# Substitutions in a minibinder against an Enterobacteriaceae prophage protein

The target was a prophage protein from Enterobacteriaceae.

Target sequence: MNRKTRDKTAPKYKALDMTEHALKVAIRTIDRHAGEGYAKAHPELISAFMTTAAANFATLTEREIAEAEQVTTINVKTGEQTA

Starting binder sequence: SLATFTLILKAKNGNVVRKPMTIKAKYVELVIAIILMVVLQVYPIKKTTVERKPDGDGEKVTLTVELDVPVSKKELKDFAKDIVDFVEKQLKNL

Computed backbone of the complex, before any changes:
Amino acid sequence: MNRKTRDKTAPKYKALDMTEHALKVAIRTIDRHAGEGYAKAHPELISAFMTTAAANFATLTEREIAEAEQVTTINVKTGEQTA
Amino acid sequence: SLATFTLILKAKNGNVVRKPMTIKAKYVELVIAIILMVVLQVYPIKKTTVERKPDGDGEKVTLTVELDVPVSKKELKDFAKDIVDFVEKQLKNL
């Protein structure tokens, strides 16, 4: 009844489960709006969904995920937005 | 085309593990997002670095995640293995 019912376990397994769930939600959401199979054909949309969701959840503490995504897709030298 | 993707995890106490994997280049950003989402839930992250460069007809990508906490070599190695196995499973399901 009382007491910690969770968390005497390795946090990595919970993290893996929650990440798998987020992936499924992303794919279902994309396919619901764009048609079945669309997410699989457009993995960049899945990535954007996951990164945006993570940034919103961790806005307070994990701003570096958003910066890492920028480093991956935007060249700082150009200074221009590239989409 | 294919990317050689290398995950590097660095703990605060100096332990480092490297895990290479081969993925389709179109999945690089997705794999980065997956790995970061897993890691941020388990350990505080000090710094993340992504390096990408052309490698023949493909790409070479290195994701380095510096953790802001000491982690034993065994624990870091097990974590990296579990991440790679998870990523490969998720990509297979696509």

All structures and binding effects described here were computed, and none was measured.

## The helical face against target Leu16, Thr19 and Leu23

The first variant, p.Ile32Thr + p.Ile34Trp, altered the binder's first helix, where Ile34 packed against target Leu23 and Ile32 had no stable target contact. Predicted affinity decreased sharply, and no reliable bound arrangement emerged. Tryptophan may have been too bulky beside Leu23, or threonine may have weakened the helix.

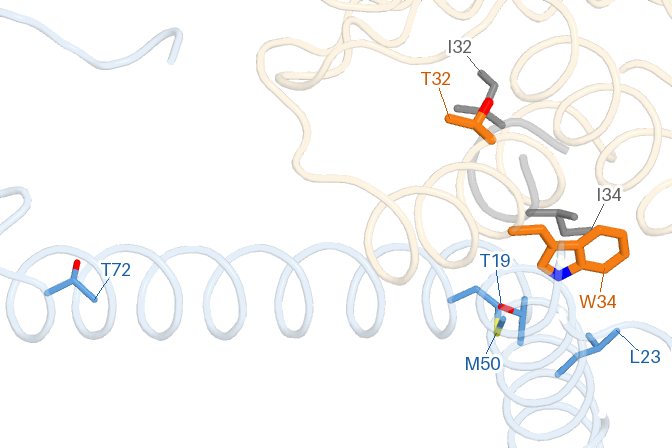
The p.Ile34Trp and p.Ile32Thr sites with target Thr19, Leu23, Met50 and Thr72, with old side chains in gray, new ones in orange and target residues in blue. Only one of the repeated predictions is pictured each time, with dashes for its possible hydrogen bonds; only those that persist from model to model count as bonds in the text.

In the binder's second helix, p.Phe86Met replaced a ring that lay against target Leu16, Thr19 and Glu20. The predicted effect was negative. Methionine reached the same residues, but the binder shifted, suggesting that a flexible chain supported this patch less well than a broad, rigid ring.

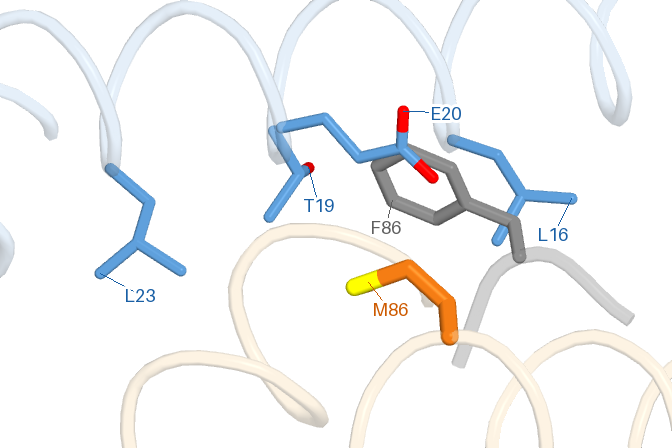
The p.Phe86Met site with target Leu16, Thr19, Glu20 and Leu23.

Next came p.Gln41Arg + p.Leu94Lys. Binder Gln41 packed against target Ala15 and hydrogen-bonded to Thr19, while the terminal Leu94 grazed target Ile27, Lys40 and Ile46. The pair was predicted to impair binding severely, and the complex could not be modelled with confidence. Arginine may have fitted poorly in place of the neutral amide, although a new positive charge near target Lys40 could also have contributed.

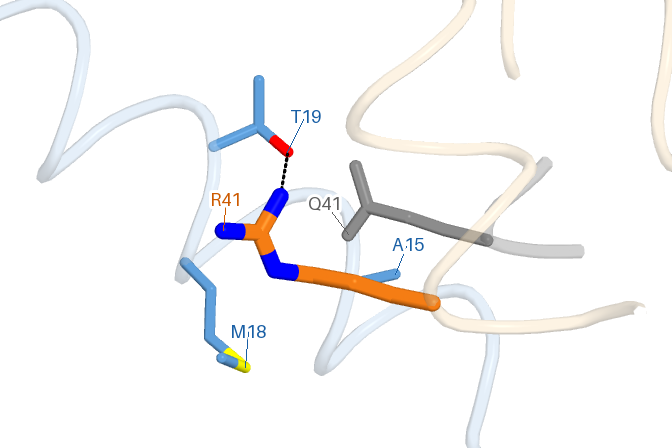
The p.Gln41Arg site with target Ala15, Met18 and Thr19.

The variant p.Val38Ala + p.Lys89Arg changed a binder valine resting on target Leu16 and Thr19 and a lysine that brushed target Glu20. It was predicted to be deleterious. Ala38 scarcely reached the target, and Arg89 made no lasting contact. The binder moved, and its Glu75 took over from Asp82 in a salt bridge with target Lys12. Lost hydrophobic packing at position 38 was a plausible cause, though it was not tested alone.

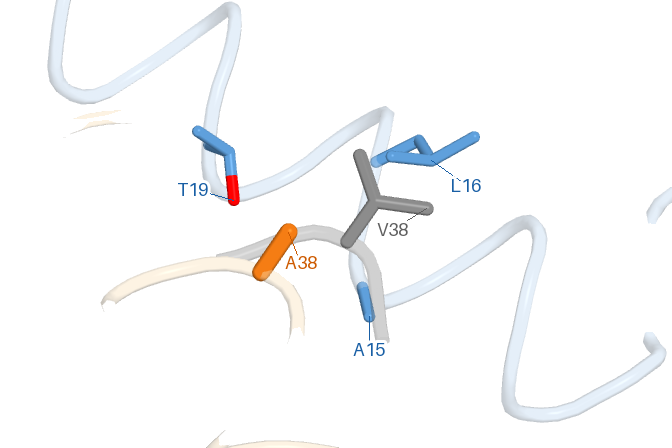
The p.Val38Ala site with target Ala15, Leu16 and Thr19.

In p.Glu29Val + p.Phe86Glu, the substitutions fell on binder Glu29, which had a backbone hydrogen bond with target Ser47, and on the ring covering target Leu16, Thr19 and Glu20. A large decrease in affinity was predicted, with no dependable placement of the binder. A carboxylate would be a poor partner for both greasy Leu16 and acidic Glu20, although the valine's share remained unknown.

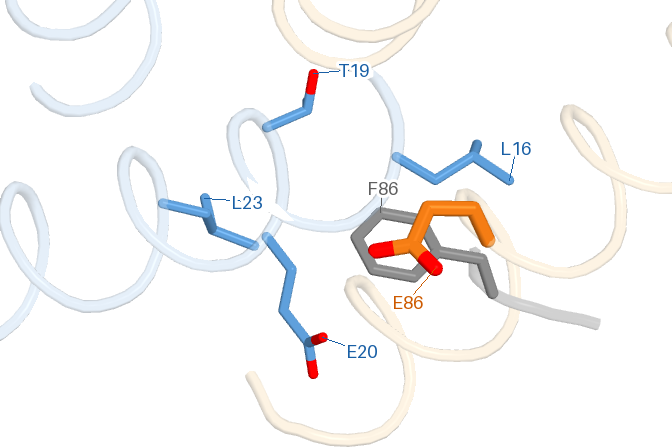
The p.Phe86Glu site with target Leu16, Thr19, Glu20 and Leu23.

## Binder position 37 and the edges of the interface

Binder Met37, in the first helix, lay among target Thr19, Met50 and Ala54. With p.Met37Phe, predicted affinity increased, and this variant became the running best. Phenylalanine kept those contacts and added target Ala53. Small alanine side chains leave room between helices, and the nonpolar ring probably filled that space more completely.

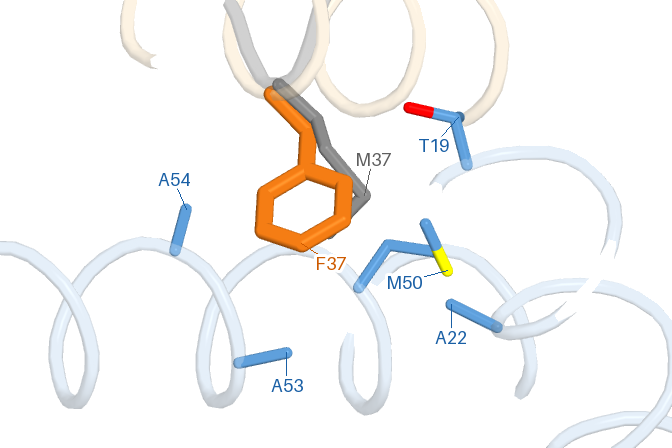
The p.Met37Phe site with target Thr19, Ala22, Met50, Ala53 and Ala54.

On that background, p.Leu30Gly + p.Phe37Tyr removed the binder side chain packed against target Ile46 and Ser47 and added a hydroxyl to the ring beside target Met50 and Ala53. The predicted effect was strongly negative. Tyr37 retained the ring's contacts and reached target Phe57, but Gly30 offered only a backbone hydrogen bond with Ser47. Binder Gln90 also lost its hydrogen bond to target Glu20. Glycine provides little packing and tends to destabilize helices, so the hydroxyl was not necessarily responsible.

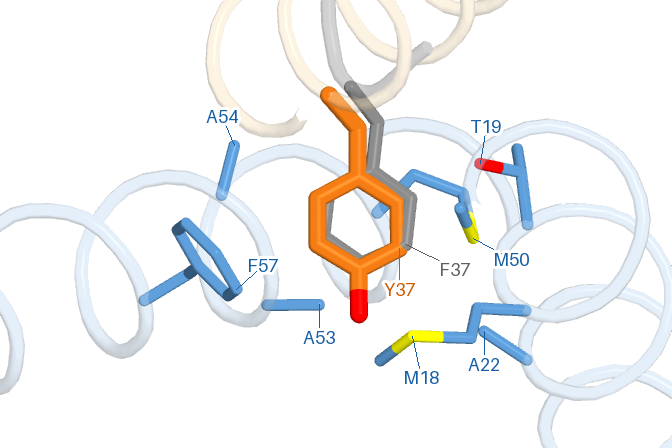
The p.Phe37Tyr site with target Met18, Thr19, Ala22, Met50, Ala53, Ala54 and Phe57.

The variant p.Glu29Gln + p.Val69Glu neutralized the binder residue bonded to target Ser47 and charged a loop position that had no regular target partner. It was predicted to be beneficial, and both substitutions joined Phe37 in the running best. Gln29 preserved the backbone hydrogen bond, while binder Glu69 formed a salt bridge with target Lys8. Binder Val42 and Tyr43 also engaged that lysine, and Phe37 gained target Ala22. Either the new ion pair or the removal of negative charge near target Glu44 could have accounted for the result.

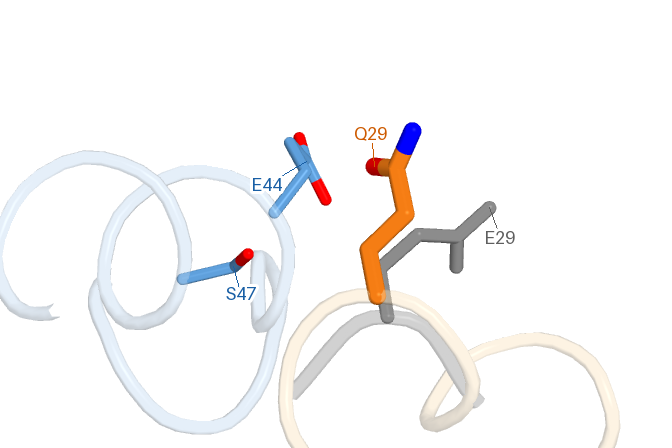
The p.Glu29Gln site with target Glu44 and Ser47.

The double reversion p.Phe37Met + p.Glu69Val withdrew the binder's ring from the patch around target Met50 and its acid from target Lys8. Predicted affinity decreased. Met37 touched the same residues as phenylalanine, but the salt bridge disappeared, along with the backbone hydrogen bond between binder Val42 and Lys8. This suggested that Gln29 could not stand in for both residues, without showing which mattered more.

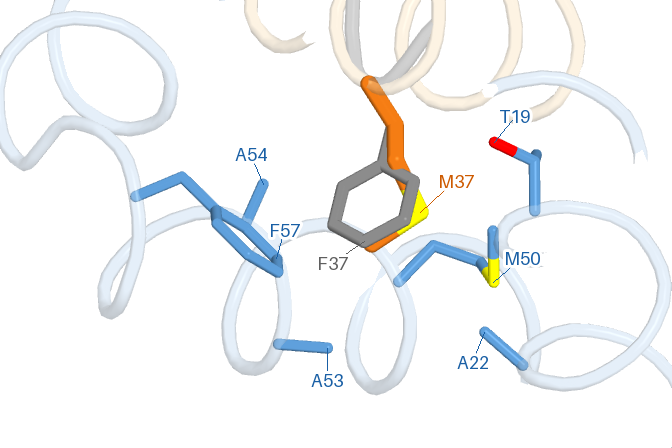
The p.Phe37Met site, with the old binder laid onto the new pose, beside target Thr19, Ala22, Met50, Ala53, Ala54 and Phe57.

## The first helix near target Ser47

Binder Ala33 made only glancing contact with target Ser47, Met50 and Thr51. The substitution p.Ala33Thr was predicted to be neutral and was not retained. Threonine hydrogen-bonded to Ser47 and to the target's own Glu69. However, binder Gln29 lost its bond with Ser47, and packing against target Ala53 and Ala54 diminished, so gains and losses may have cancelled.

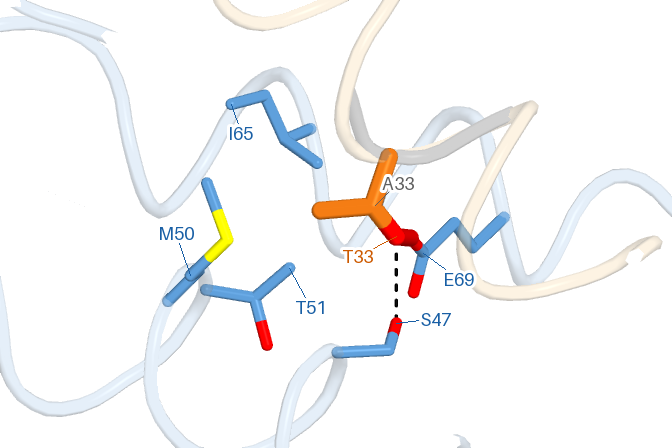
The p.Ala33Thr site, with the old binder laid onto the new pose, beside target Ser47, Met50, Thr51, Ile65 and Glu69.

With p.Leu30Phe, the binder leucine against target Ile46 and Ser47 became aromatic. This was expected to hurt binding considerably. Phe30 packed against target Leu23 and Ile46 and made a backbone hydrogen bond with Ser47, while binder Gln29 lost its own. Hydrophobicity alone appeared insufficient here, and leucine's size and branched shape probably suited the site better.

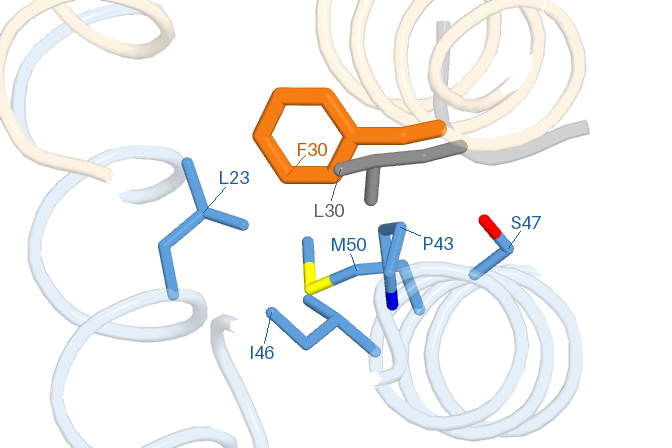
The p.Leu30Phe site with target Leu23, Pro43, Ile46, Ser47 and Met50.

The same leucine, still beside target Ile46 and Ser47, was made acidic by p.Leu30Asp. Predicted affinity fell steeply. Aspartate touched target Pro43 and hydrogen-bonded to the backbone of Ser47, but no longer packed against Ile46. Binder Gln29 again lost its bond, and Phe37 exchanged target Ala22 and Ala53 for Phe57. A polar contact apparently could not repay the cost of placing a charge in this nonpolar site.

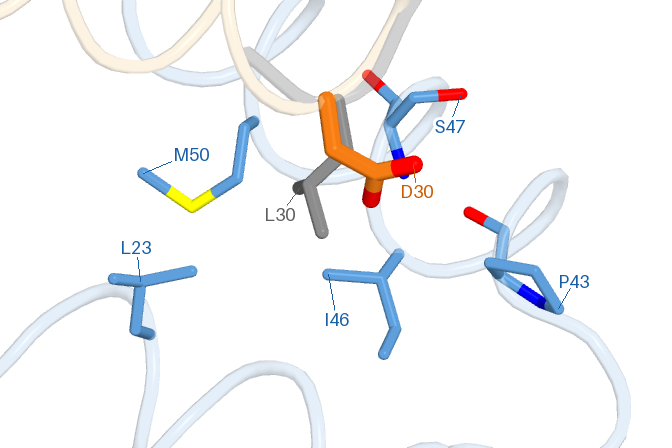
The p.Leu30Asp site with target Leu23, Pro43, Ile46, Ser47 and Met50.

## The second helix, the loops and the rim

The substitution p.Val87Ile enlarged a residue of the binder's second helix that had no persistent target contact. Predicted affinity was essentially unchanged, and valine was kept. Isoleucine likewise stayed clear of the target, presumably leaving its extra carbon nothing to contribute to the interface.

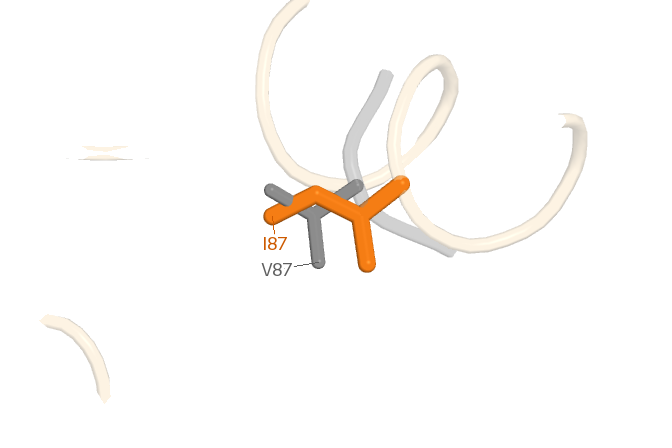
The p.Val87Ile site, with no target residue close enough to be drawn.

In p.Gln41Glu + p.Glu75Asp, the first substitution charged the binder amide that packed against target Ala15 and Phe57 and hydrogen-bonded to Thr19. The second shortened a side chain lying against target Lys8. The pair was predicted to be highly deleterious. The binder shifted, Glu41 kept only Ala15, and Asp75 merely skimmed target Thr5 and Arg6. Together with the arginine variant, this suggested that position 41 suited a neutral side chain, although each charge had arrived with another substitution.

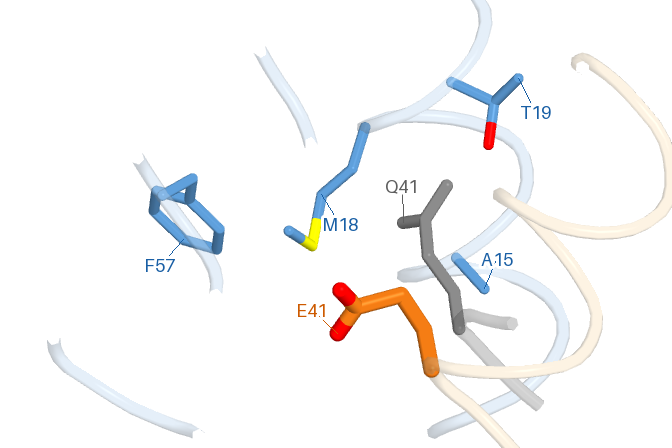
The p.Gln41Glu site with target Ala15, Met18, Thr19 and Phe57.

Binder Pro70, a loop residue without a stable target partner, was replaced in p.Pro70Asp. The predicted effect was negligible, and the running best stood. Unlike the adjacent binder Glu69, the aspartate found no partner, suggesting that an acid in this loop needed precise placement to engage the target.

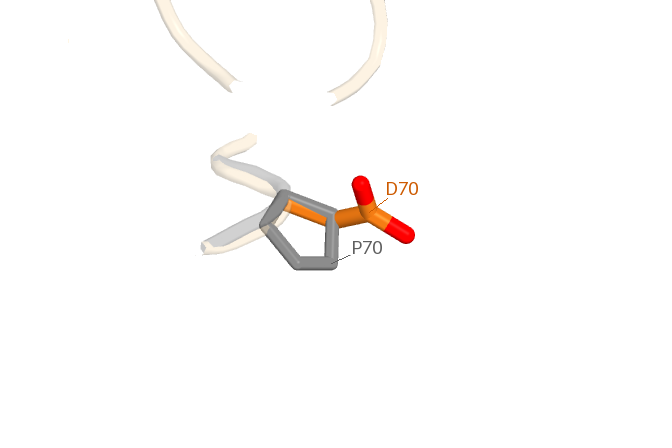
The p.Pro70Asp site, with the old binder laid onto the new pose and no target residue close enough to be drawn.

The variant p.Phe5Leu + p.Ala33Thr combined a position in the binder's first strand, which made no regular target contact, with the alanine grazing target Ser47, Met50 and Thr51. It was predicted to be neutral and was set aside. Leu5 remained out of contact. Thr33 again bonded to target Ser47 and Glu69 while packing against target Ala53 and Ala54 was reduced, consistent with another even exchange.

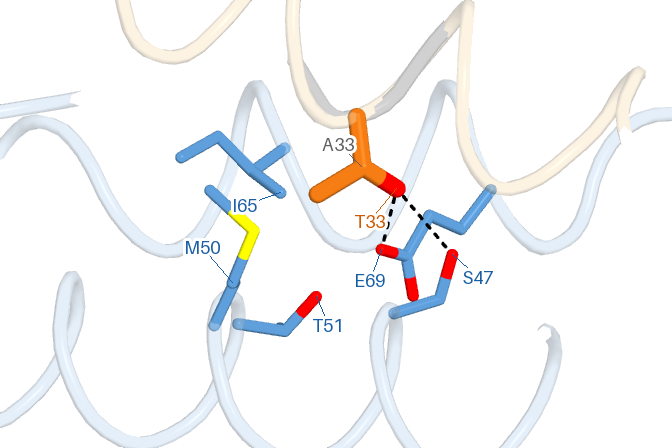
The p.Ala33Thr site in the variant carrying p.Phe5Leu, with the old binder laid onto the new pose, beside target Ser47, Met50, Thr51, Ile65 and Glu69.

Next, p.Ile34Val + p.Leu94Tyr trimmed the binder residue against target Leu23 and enlarged the terminal residue that lightly touched target Ile27, Lys40 and Ile46. The combination was predicted to impair binding greatly. Val34 still met Leu23, and Tyr94 packed against Ile27, Lys40 and Ile46, with backbone-mediated hydrogen bonds to target Ala39 and Lys40. These contacts did not explain the result. Position 34 may have needed isoleucine's exact volume, but neither substitution was examined alone.

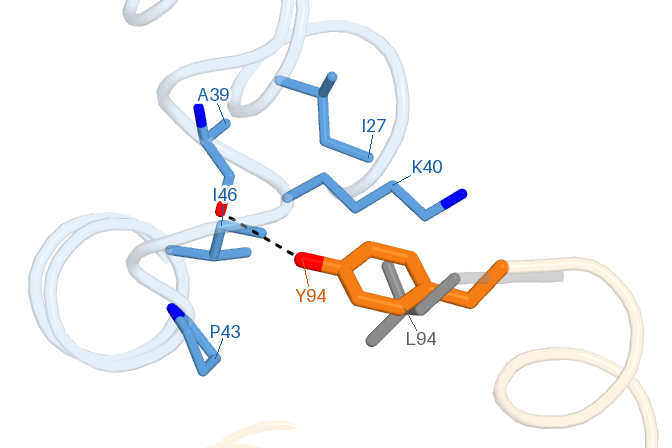
The p.Leu94Tyr site with target Ile27, Ala39, Lys40, Pro43 and Ile46.

In p.Ala33Thr + p.Pro54Glu, the binder alanine bordering target Ser47, Met50 and Thr51 was changed alongside a third-strand proline with no lasting target contact. No appreciable change in affinity was predicted, so neither substitution was kept. Binder Glu54 gained no partner, while Thr33 packed against Ser47 and bonded to target Glu69. The binder shifted, and its Phe37 lost target Ala53 and Ala54, which may have offset the new bond.

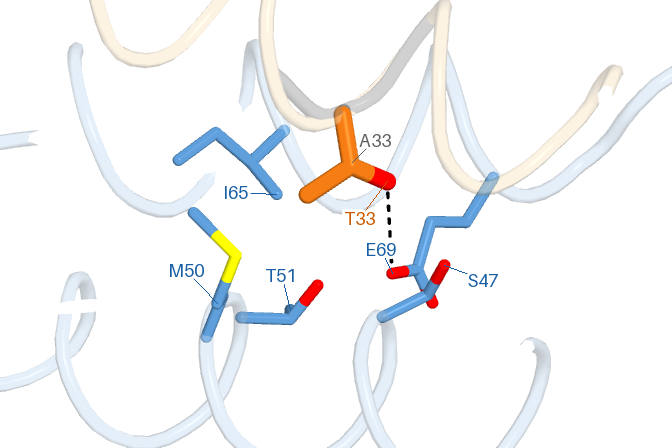
The p.Ala33Thr site in the variant carrying p.Pro54Glu, with the old binder laid onto the new pose, beside target Ser47, Met50, Thr51, Ile65 and Glu69.

## What the target wants from a binder

The best design overall carried p.Glu29Gln + p.Met37Phe + p.Val69Glu. Its predicted affinity exceeded that of the starting binder, and its interface was modelled with confidence.

Final binder sequence: SLATFTLILKAKNGNVVRKPMTIKAKYVQLVIAIILFVVLQVYPIKKTTVERKPDGDGEKVTLTVELDEPVSKKELKDFAKDIVDFVEKQLKNL

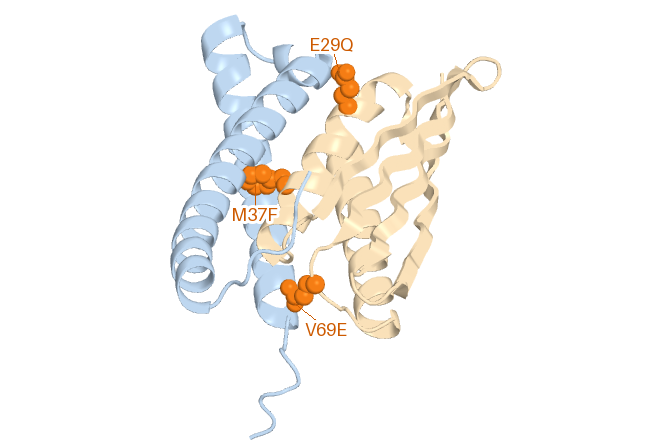
The whole final complex, with the target in pale blue, the binder in pale orange and side chains that differ from the start as orange spheres.

The predictions favored a closely fitted hydrophobic center. Single substitutions gave the clearest evidence: phenylalanine at binder position 37 against target Thr19, Met50, Ala53 and Ala54, leucine at 30 against target Ile46 and Ser47, and phenylalanine at 86 over target Leu16, Thr19 and Glu20. Paired substitutions less directly supported binder Ile34 against target Leu23, binder Val38 against target Leu16, and a neutral Gln41 bonded to target Thr19.

At the edges, the predictions favored binder Gln29 near target Ser47 together with binder Glu69 paired with target Lys8. They disfavored an aromatic or acidic residue at binder position 30, methionine at 86, and variants that charged 41 or 86, resized 34 or stripped the side chain at 30 or 38. Extra hydrogen bonds from position 33 and substitutions at the noncontacting positions 5, 54, 70 and 87 brought no predicted benefit. The models thus favored preserving the central packing over adding contacts at its expense.